Scientist: The target is a TfoX N-terminal domain-containing protein.

Target sequence: MTDTPQLTDGPEPAEVPDPAGRYQEIAAELAPHGATPAQMFGMPCLKDANGKAFLGLHRGELVCRLGRDTPAFAEALHLPDAHLFDPAGGRPMKDWVCLPAGSAGHWDNFAEAAFRSPR

Starting minibinder: PLSEFEMLKELDYNWKLFKRGEMSYEDFEEIFKSYESRVSDDFEDYFDDFKEDIKEVVKKRKQ

The two are predicted to dock like this:
Amino acid sequence: MTDTPQLTDGPEPAEVPDPAGRYQEIAAELAPHGATPAQMFGMPCLKDANGKAFLGLHRGELVCRLGRDTPAFAEALHLPDAHLFDPAGGRPMKDWVCLPAGSAGHWDNFAEAAFRSPR
Amino acid sequence: PLSEFEMLKELDYNWKLFKRGEMSYEDFEEIFKSYESRVSDDFEDYFDDFKEDIKEVVKKRKQ
Repeated sequence: MTDTPQLTDGPEPAEVPDPAGRYQEIAAELAPHGATPAQMFGMPCLKDANGKAFLGLHRGELVCRLGRDTPAFAEALHLPDAHLFDPAGGRPMKDWVCLPAGSAGHWDNFAEAAFRSPR
Repeated sequence: PLSEFEMLKELDYNWKLFKRGEMSYEDFEEIFKSYESRVSDDFEDYFDDFKEDIKEVVKKRKQ
């Protein structure tokens, strides 16, 4: 039995390993601050202290309510394959950005921004 | 019952019928209000954005 102290475990193998796991880590980080896990039509989501959803996981992508006029919104849309959340397929929601799993390393940043976004 | 995602898709289809002149505004408005009352507040932003688009289209058609 060998305990390898190293290393580098894994940034590359973990780039897109488990979107649900990454989402649950973020949910756990935000829970002490008042974010509550819920379900929204089979989609896991987080609600703020006012009961309003600000974050979700849809088909392996992070859905964030960032607000169309915020710096975080603009930054999120520059990530690869980022797009507005379009639940009906033809009418994107103007304040919500979908971030594919290839950007999961940035998810914590945008989840925090969504949590602090004014509603 | 239809999922809320499926209800949003059906609503958008009816919106397209209205925009093409294949449905009256009164008929579309009745459908819109029915779906808004059945879909949870979790999609509030979706309906708010939709309402702004409806207002603009109706305003332009009445002048």

Colleague: All structures and binding effects here are predicted, not measured.

Scientist: What does p.Tyr46Asp do in the binder's third helix?

Colleague: The design is predicted to bind more weakly. Tyr46 rests against target Pro87, Arg91 and Met93, a patch that a short, charged aspartate probably covers poorly. No reliable pose emerges, and the starting design remains the incumbent.

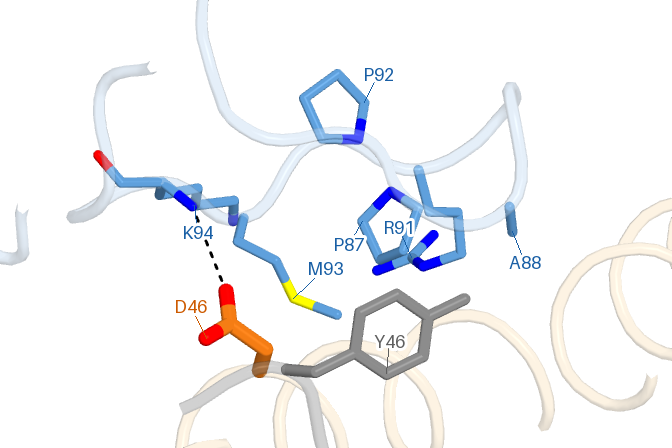
Binder p.Tyr46Asp near target Pro87, Arg91 and Met93, with the old side chain gray, the new one orange and target residues blue. Throughout, dashed lines are the polar contacts of just the one model drawn; the text goes by what most predictions agree on, which may be fewer bonds.

Scientist: And p.Asp53Gln, farther along that helix?

Colleague: Predicted binding is much weaker. Asp53 forms salt bridges with target Arg91 and Lys94, which neutral glutamine cannot do. That suggests the charge matters, although the variant's placement is uncertain.

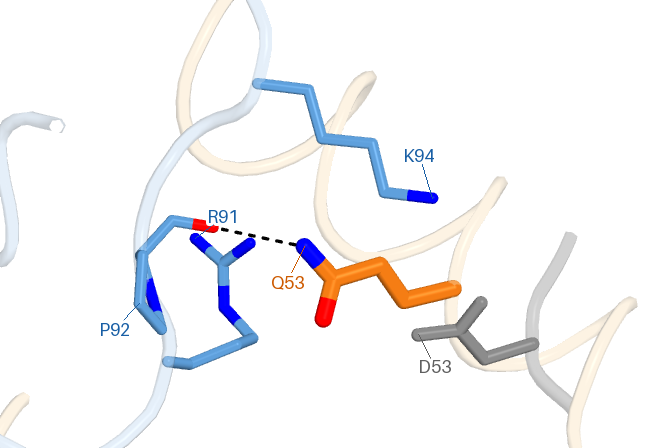
Binder p.Asp53Gln beside target Arg91 and Lys94.

Scientist: What about p.Asp12Arg/p.Phe43Gly/p.Asp53Gly?

Colleague: It is predicted to bind far more weakly, with no dependable pose. Both aspartates pair with target Arg91 in the incumbent, while the binder's loop residue Phe43 meets target Phe41. Charge repulsion and lost packing could both contribute.

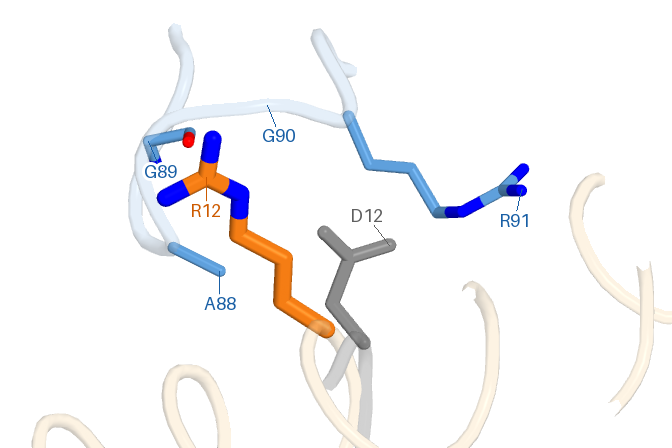
Binder p.Asp12Arg, overlaid on the earlier design's pose, near target Ala88 and Arg91.

Scientist: How does p.Glu4Met/p.Asp45Gln/p.Tyr46Gln fare?

Colleague: Much weaker binding is expected, and the new contacts are unclear. Originally, Glu4 touches target Phe41, while Asp45 pairs with target Arg65 and Arg119 and hydrogen-bonds to Trp96. With the ring at 46 also gone, no single replacement takes the blame.

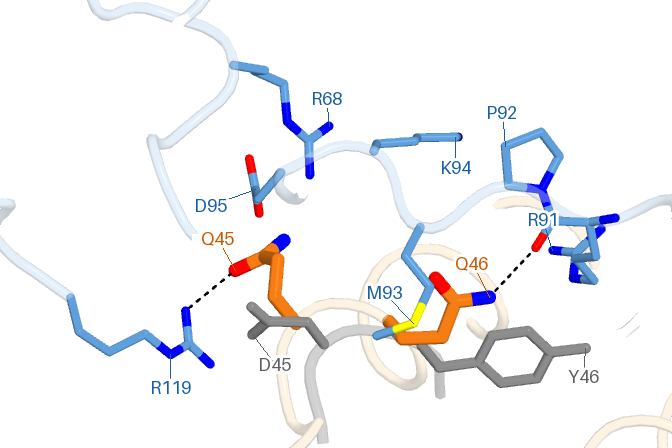
Binder p.Asp45Gln/p.Tyr46Gln near target Arg91, Met93 and Arg119.

Scientist: And p.Glu4Met/p.Tyr46Ile/p.Phe50Tyr?

Colleague: Predicted binding is about the same, so the incumbent stays. Met4 still meets target Phe41, and Tyr50 target Arg91. Ile46 keeps tyrosine's partners and adds target Ala88, suggesting that a nonaromatic hydrophobe can serve there. Elsewhere, salt bridges to target Lys47 and Arg65 disappear, while one to Arg91 forms.

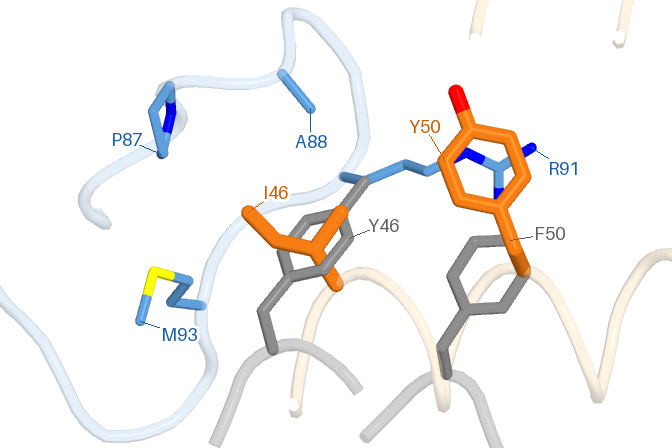
Binder p.Tyr46Ile/p.Phe50Tyr with target Pro87, Ala88, Arg91 and Met93.

Scientist: What comes of p.Phe5Tyr/p.Leu8Met/p.Asp49Gln?

Colleague: Modelled binding is essentially unchanged, and none is kept. In the first helix, position 5 loses its packing against target His58 and Pro87, while Met8 adds target Phe41. Gln49 gives up the salt bridge to target Arg68 but avoids like charge near Asp95. These effects may cancel.

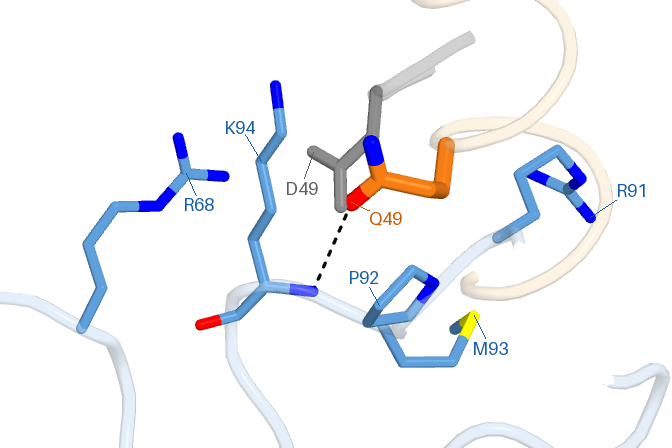
Binder p.Asp49Gln near target Arg68, Met93 and Lys94.

Scientist: What about p.Asp42Phe, in the loop before the third helix?

Colleague: This design is predicted to bind more tightly and becomes the incumbent. Aspartate touches target Met40 and pairs with Lys47. Phenylalanine reaches target Met40, Phe41, Met43, Cys45, Ala53, Phe85 and Trp96. Filling this hydrophobic pocket apparently outweighs losing the salt bridge.

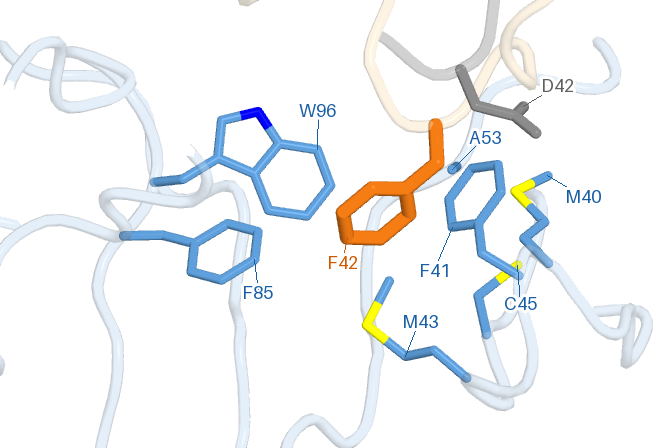
Binder p.Asp42Phe among target Met40, Met43, Phe85 and Trp96.

Scientist: On that background, what does p.Leu8Phe/p.Asp45His/p.Tyr46Arg do?

Colleague: It is predicted to bind far more weakly and cannot be placed reliably. It enlarges the residue against target Pro87, removes the acid facing Arg65 and Arg119, and puts positive charge near Arg91. Any of these could hurt.

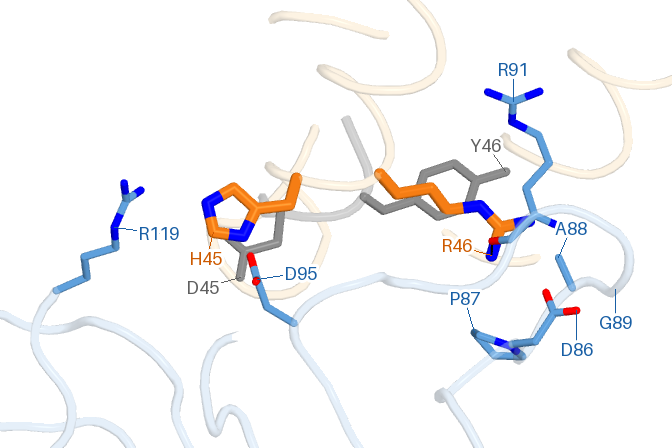
Binder p.Asp45His/p.Tyr46Arg near target Pro87, Arg91 and Arg119.

Scientist: And p.Phe42Arg?

Colleague: Predicted affinity falls sharply. Arginine hydrogen-bonds to the backbone of target Met40 and Met43 but loses Phe41, Ala53, Phe85 and Trp96. Those polar bonds seem a poor substitute for a ring in the pocket.

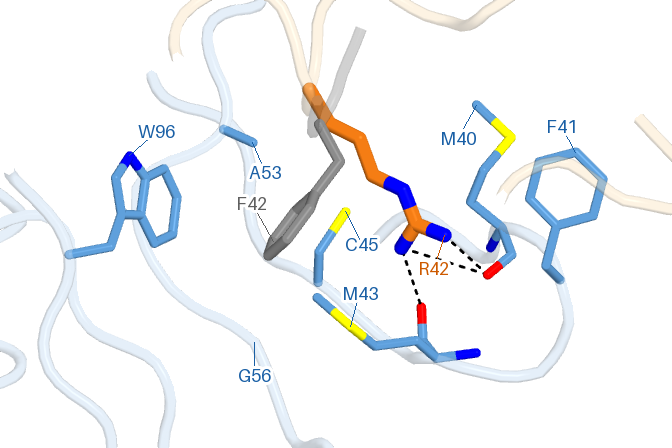
Binder p.Phe42Arg with target Met40, Met43 and Cys45.

Scientist: What happens with p.Leu8Tyr?

Colleague: The design is expected to bind much more weakly. Leu8 sits against target Pro87, where tyrosine may be too bulky, though there is no trustworthy pose to confirm that.

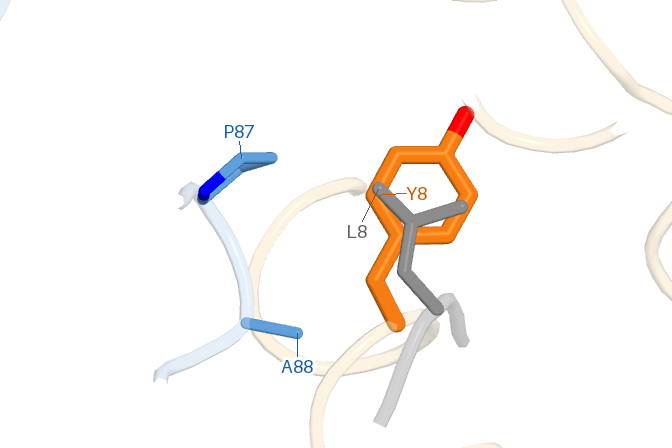
Binder p.Leu8Tyr beside target Pro87 and Ala88.

Scientist: How about p.Phe42Met/p.Tyr46Lys/p.Phe50Tyr?

Colleague: The prediction is weaker binding. Met42 retains much of the pocket but misses target Phe41 and Cys45. Lys46 hydrogen-bonds to the backbone of target Arg91 but leaves Pro87 and Ala88. Tyr50 still meets that arginine, whose salt bridge with binder Asp12 disappears. The cost may be shared.

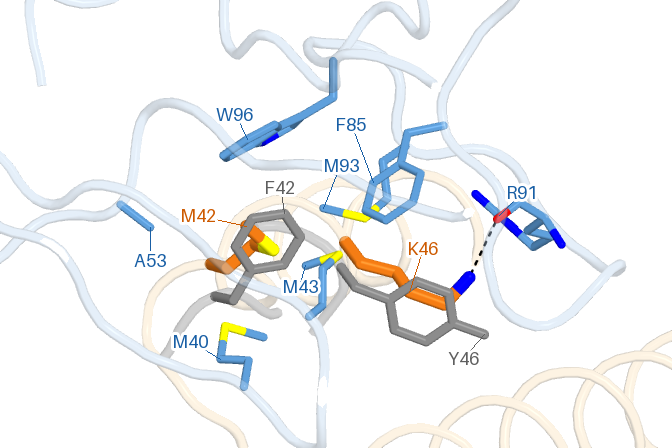
Binder p.Phe42Met/p.Tyr46Lys near target Met40, Phe85, Arg91 and Met93.

Scientist: And p.Tyr46Phe?

Colleague: It is predicted to bind more tightly, so Phe46 joins Phe42 in the incumbent. The ring keeps target Ala88, Arg91 and Met93 while losing Pro87, and binder Phe43 gains target Phe85. Perhaps the hydroxyl is costly to bury, but the contacts alone do not settle it.

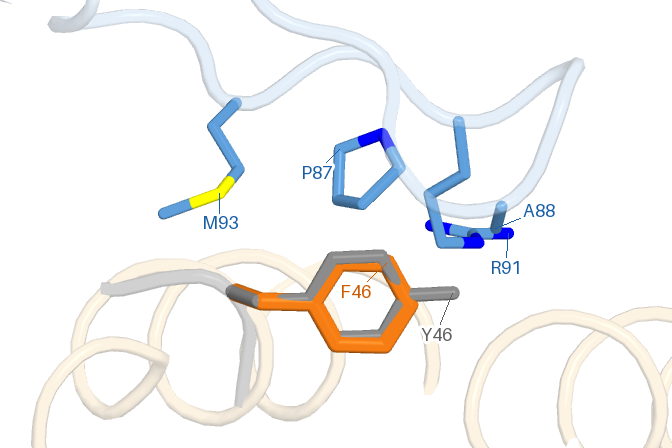
Binder p.Tyr46Phe with target Pro87, Ala88, Arg91 and Met93.

Scientist: What does p.Trp15Glu do in the first helix?

Colleague: Binding is predicted to weaken greatly. Tryptophan only grazes target Arg91, whereas glutamate forms a salt bridge with it, so direct contacts do not explain the loss. Binder Lys19 now lies near that arginine and may repel it.

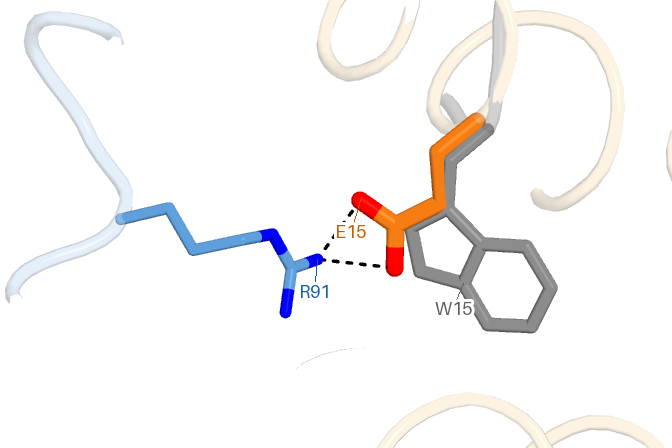
Binder p.Trp15Glu beside target Arg91.

Scientist: What about p.Lys9Arg/p.Arg38Leu/p.Asp49Glu?

Colleague: Tighter binding is predicted, and all three enter the incumbent. Arg9 keeps the contact with target Ala88, and position 38, in the second helix, has no lasting target contact either way. Glu49 trades the salt bridge with target Arg68 for packing against Met93, retaining the hydrogen bond to Lys94's backbone. Binder Phe5 and Phe46 gain target Met43 and Pro87, respectively. Closer packing may help, but no replacement can be credited alone.

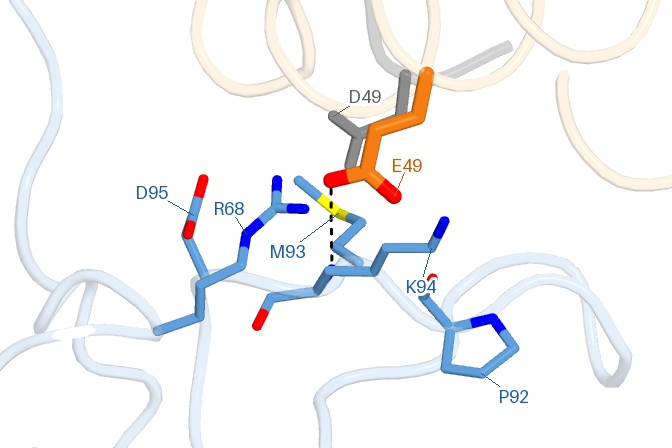
Binder p.Asp49Glu near target Arg68, Met93 and Lys94.

Scientist: And p.Asp45Asn?

Colleague: That design is predicted to bind far more weakly. Asparagine hydrogen-bonds to target Arg65 but loses the salt bridges to Arg65 and Arg119 and the bond to Trp96. Since its shape is so similar, the charge appears important, even with target Asp95 nearby.

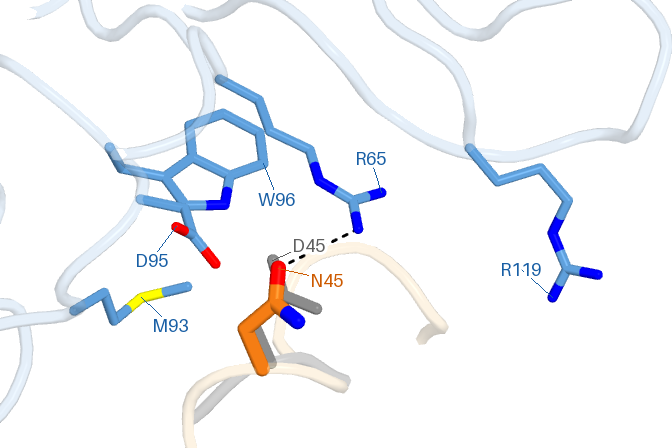
Binder p.Asp45Asn among target Arg65, Asp95, Trp96 and Arg119.

Scientist: How does p.Phe50Tyr fare alone?

Colleague: Predicted affinity drops. Either ring lies against target Arg91, and binder Glu49 gains a backbone hydrogen bond to it, but the salt bridge from binder Asp12 is lost. The hydroxyl may disturb the arginine's surroundings in this background.

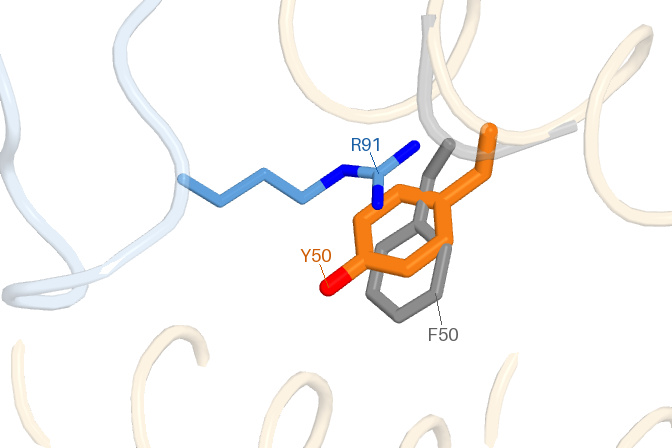
Binder p.Phe50Tyr beside target Arg91.

Scientist: And p.Trp15Gln?

Colleague: It is expected to bind much more weakly. Glutamine hydrogen-bonds to target Arg91, but binder Phe43 and Phe46 lose target Met93 and Pro87, respectively. As both polar replacements fare badly, tryptophan may support the binder's own structure.

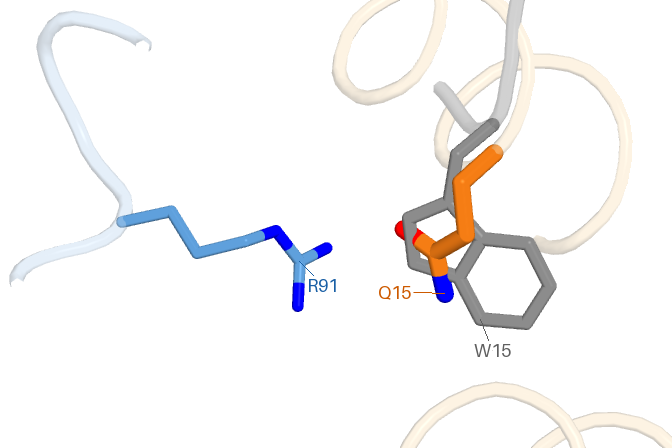
Binder p.Trp15Gln beside target Arg91.

Scientist: Which design comes out best overall?

Colleague: The one carrying p.Lys9Arg/p.Arg38Leu/p.Asp42Phe/p.Tyr46Phe/p.Asp49Glu. It is predicted to bind far more tightly than the start, with a confidently modelled interface.

Final sequence: PLSEFEMLRELDYNWKLFKRGEMSYEDFEEIFKSYESLVSDFFEDFFDEFKEDIKEVVKKRKQ

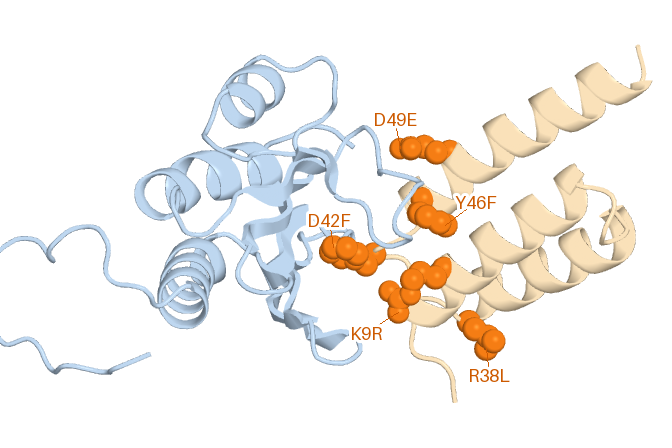
The final complex, with the target pale blue, the binder pale orange and side chains that differ from the start as orange spheres.

Scientist: So what does this target want from a binder?

Colleague: The predictions favor a hydrophobic center bordered by acids. Binder Phe42 fills the pocket around target Met43, Phe85 and Trp96, while binder Phe46 covers target Pro87, Ala88, Arg91 and Met93. They favor keeping Asp45 opposite target Arg65 and Arg119, and Asp53, Phe50 and probably Asp12 around target Arg91. Binder Leu8 and Trp15 are worth retaining, while Arg9, Leu38 and Glu49 are supported only as a group.

The predictions argue against charged side chains at binder positions 42 and 46, neutral amides at 45 and 53, tyrosine at 8 or 50, and trading Trp15 for a polar contact.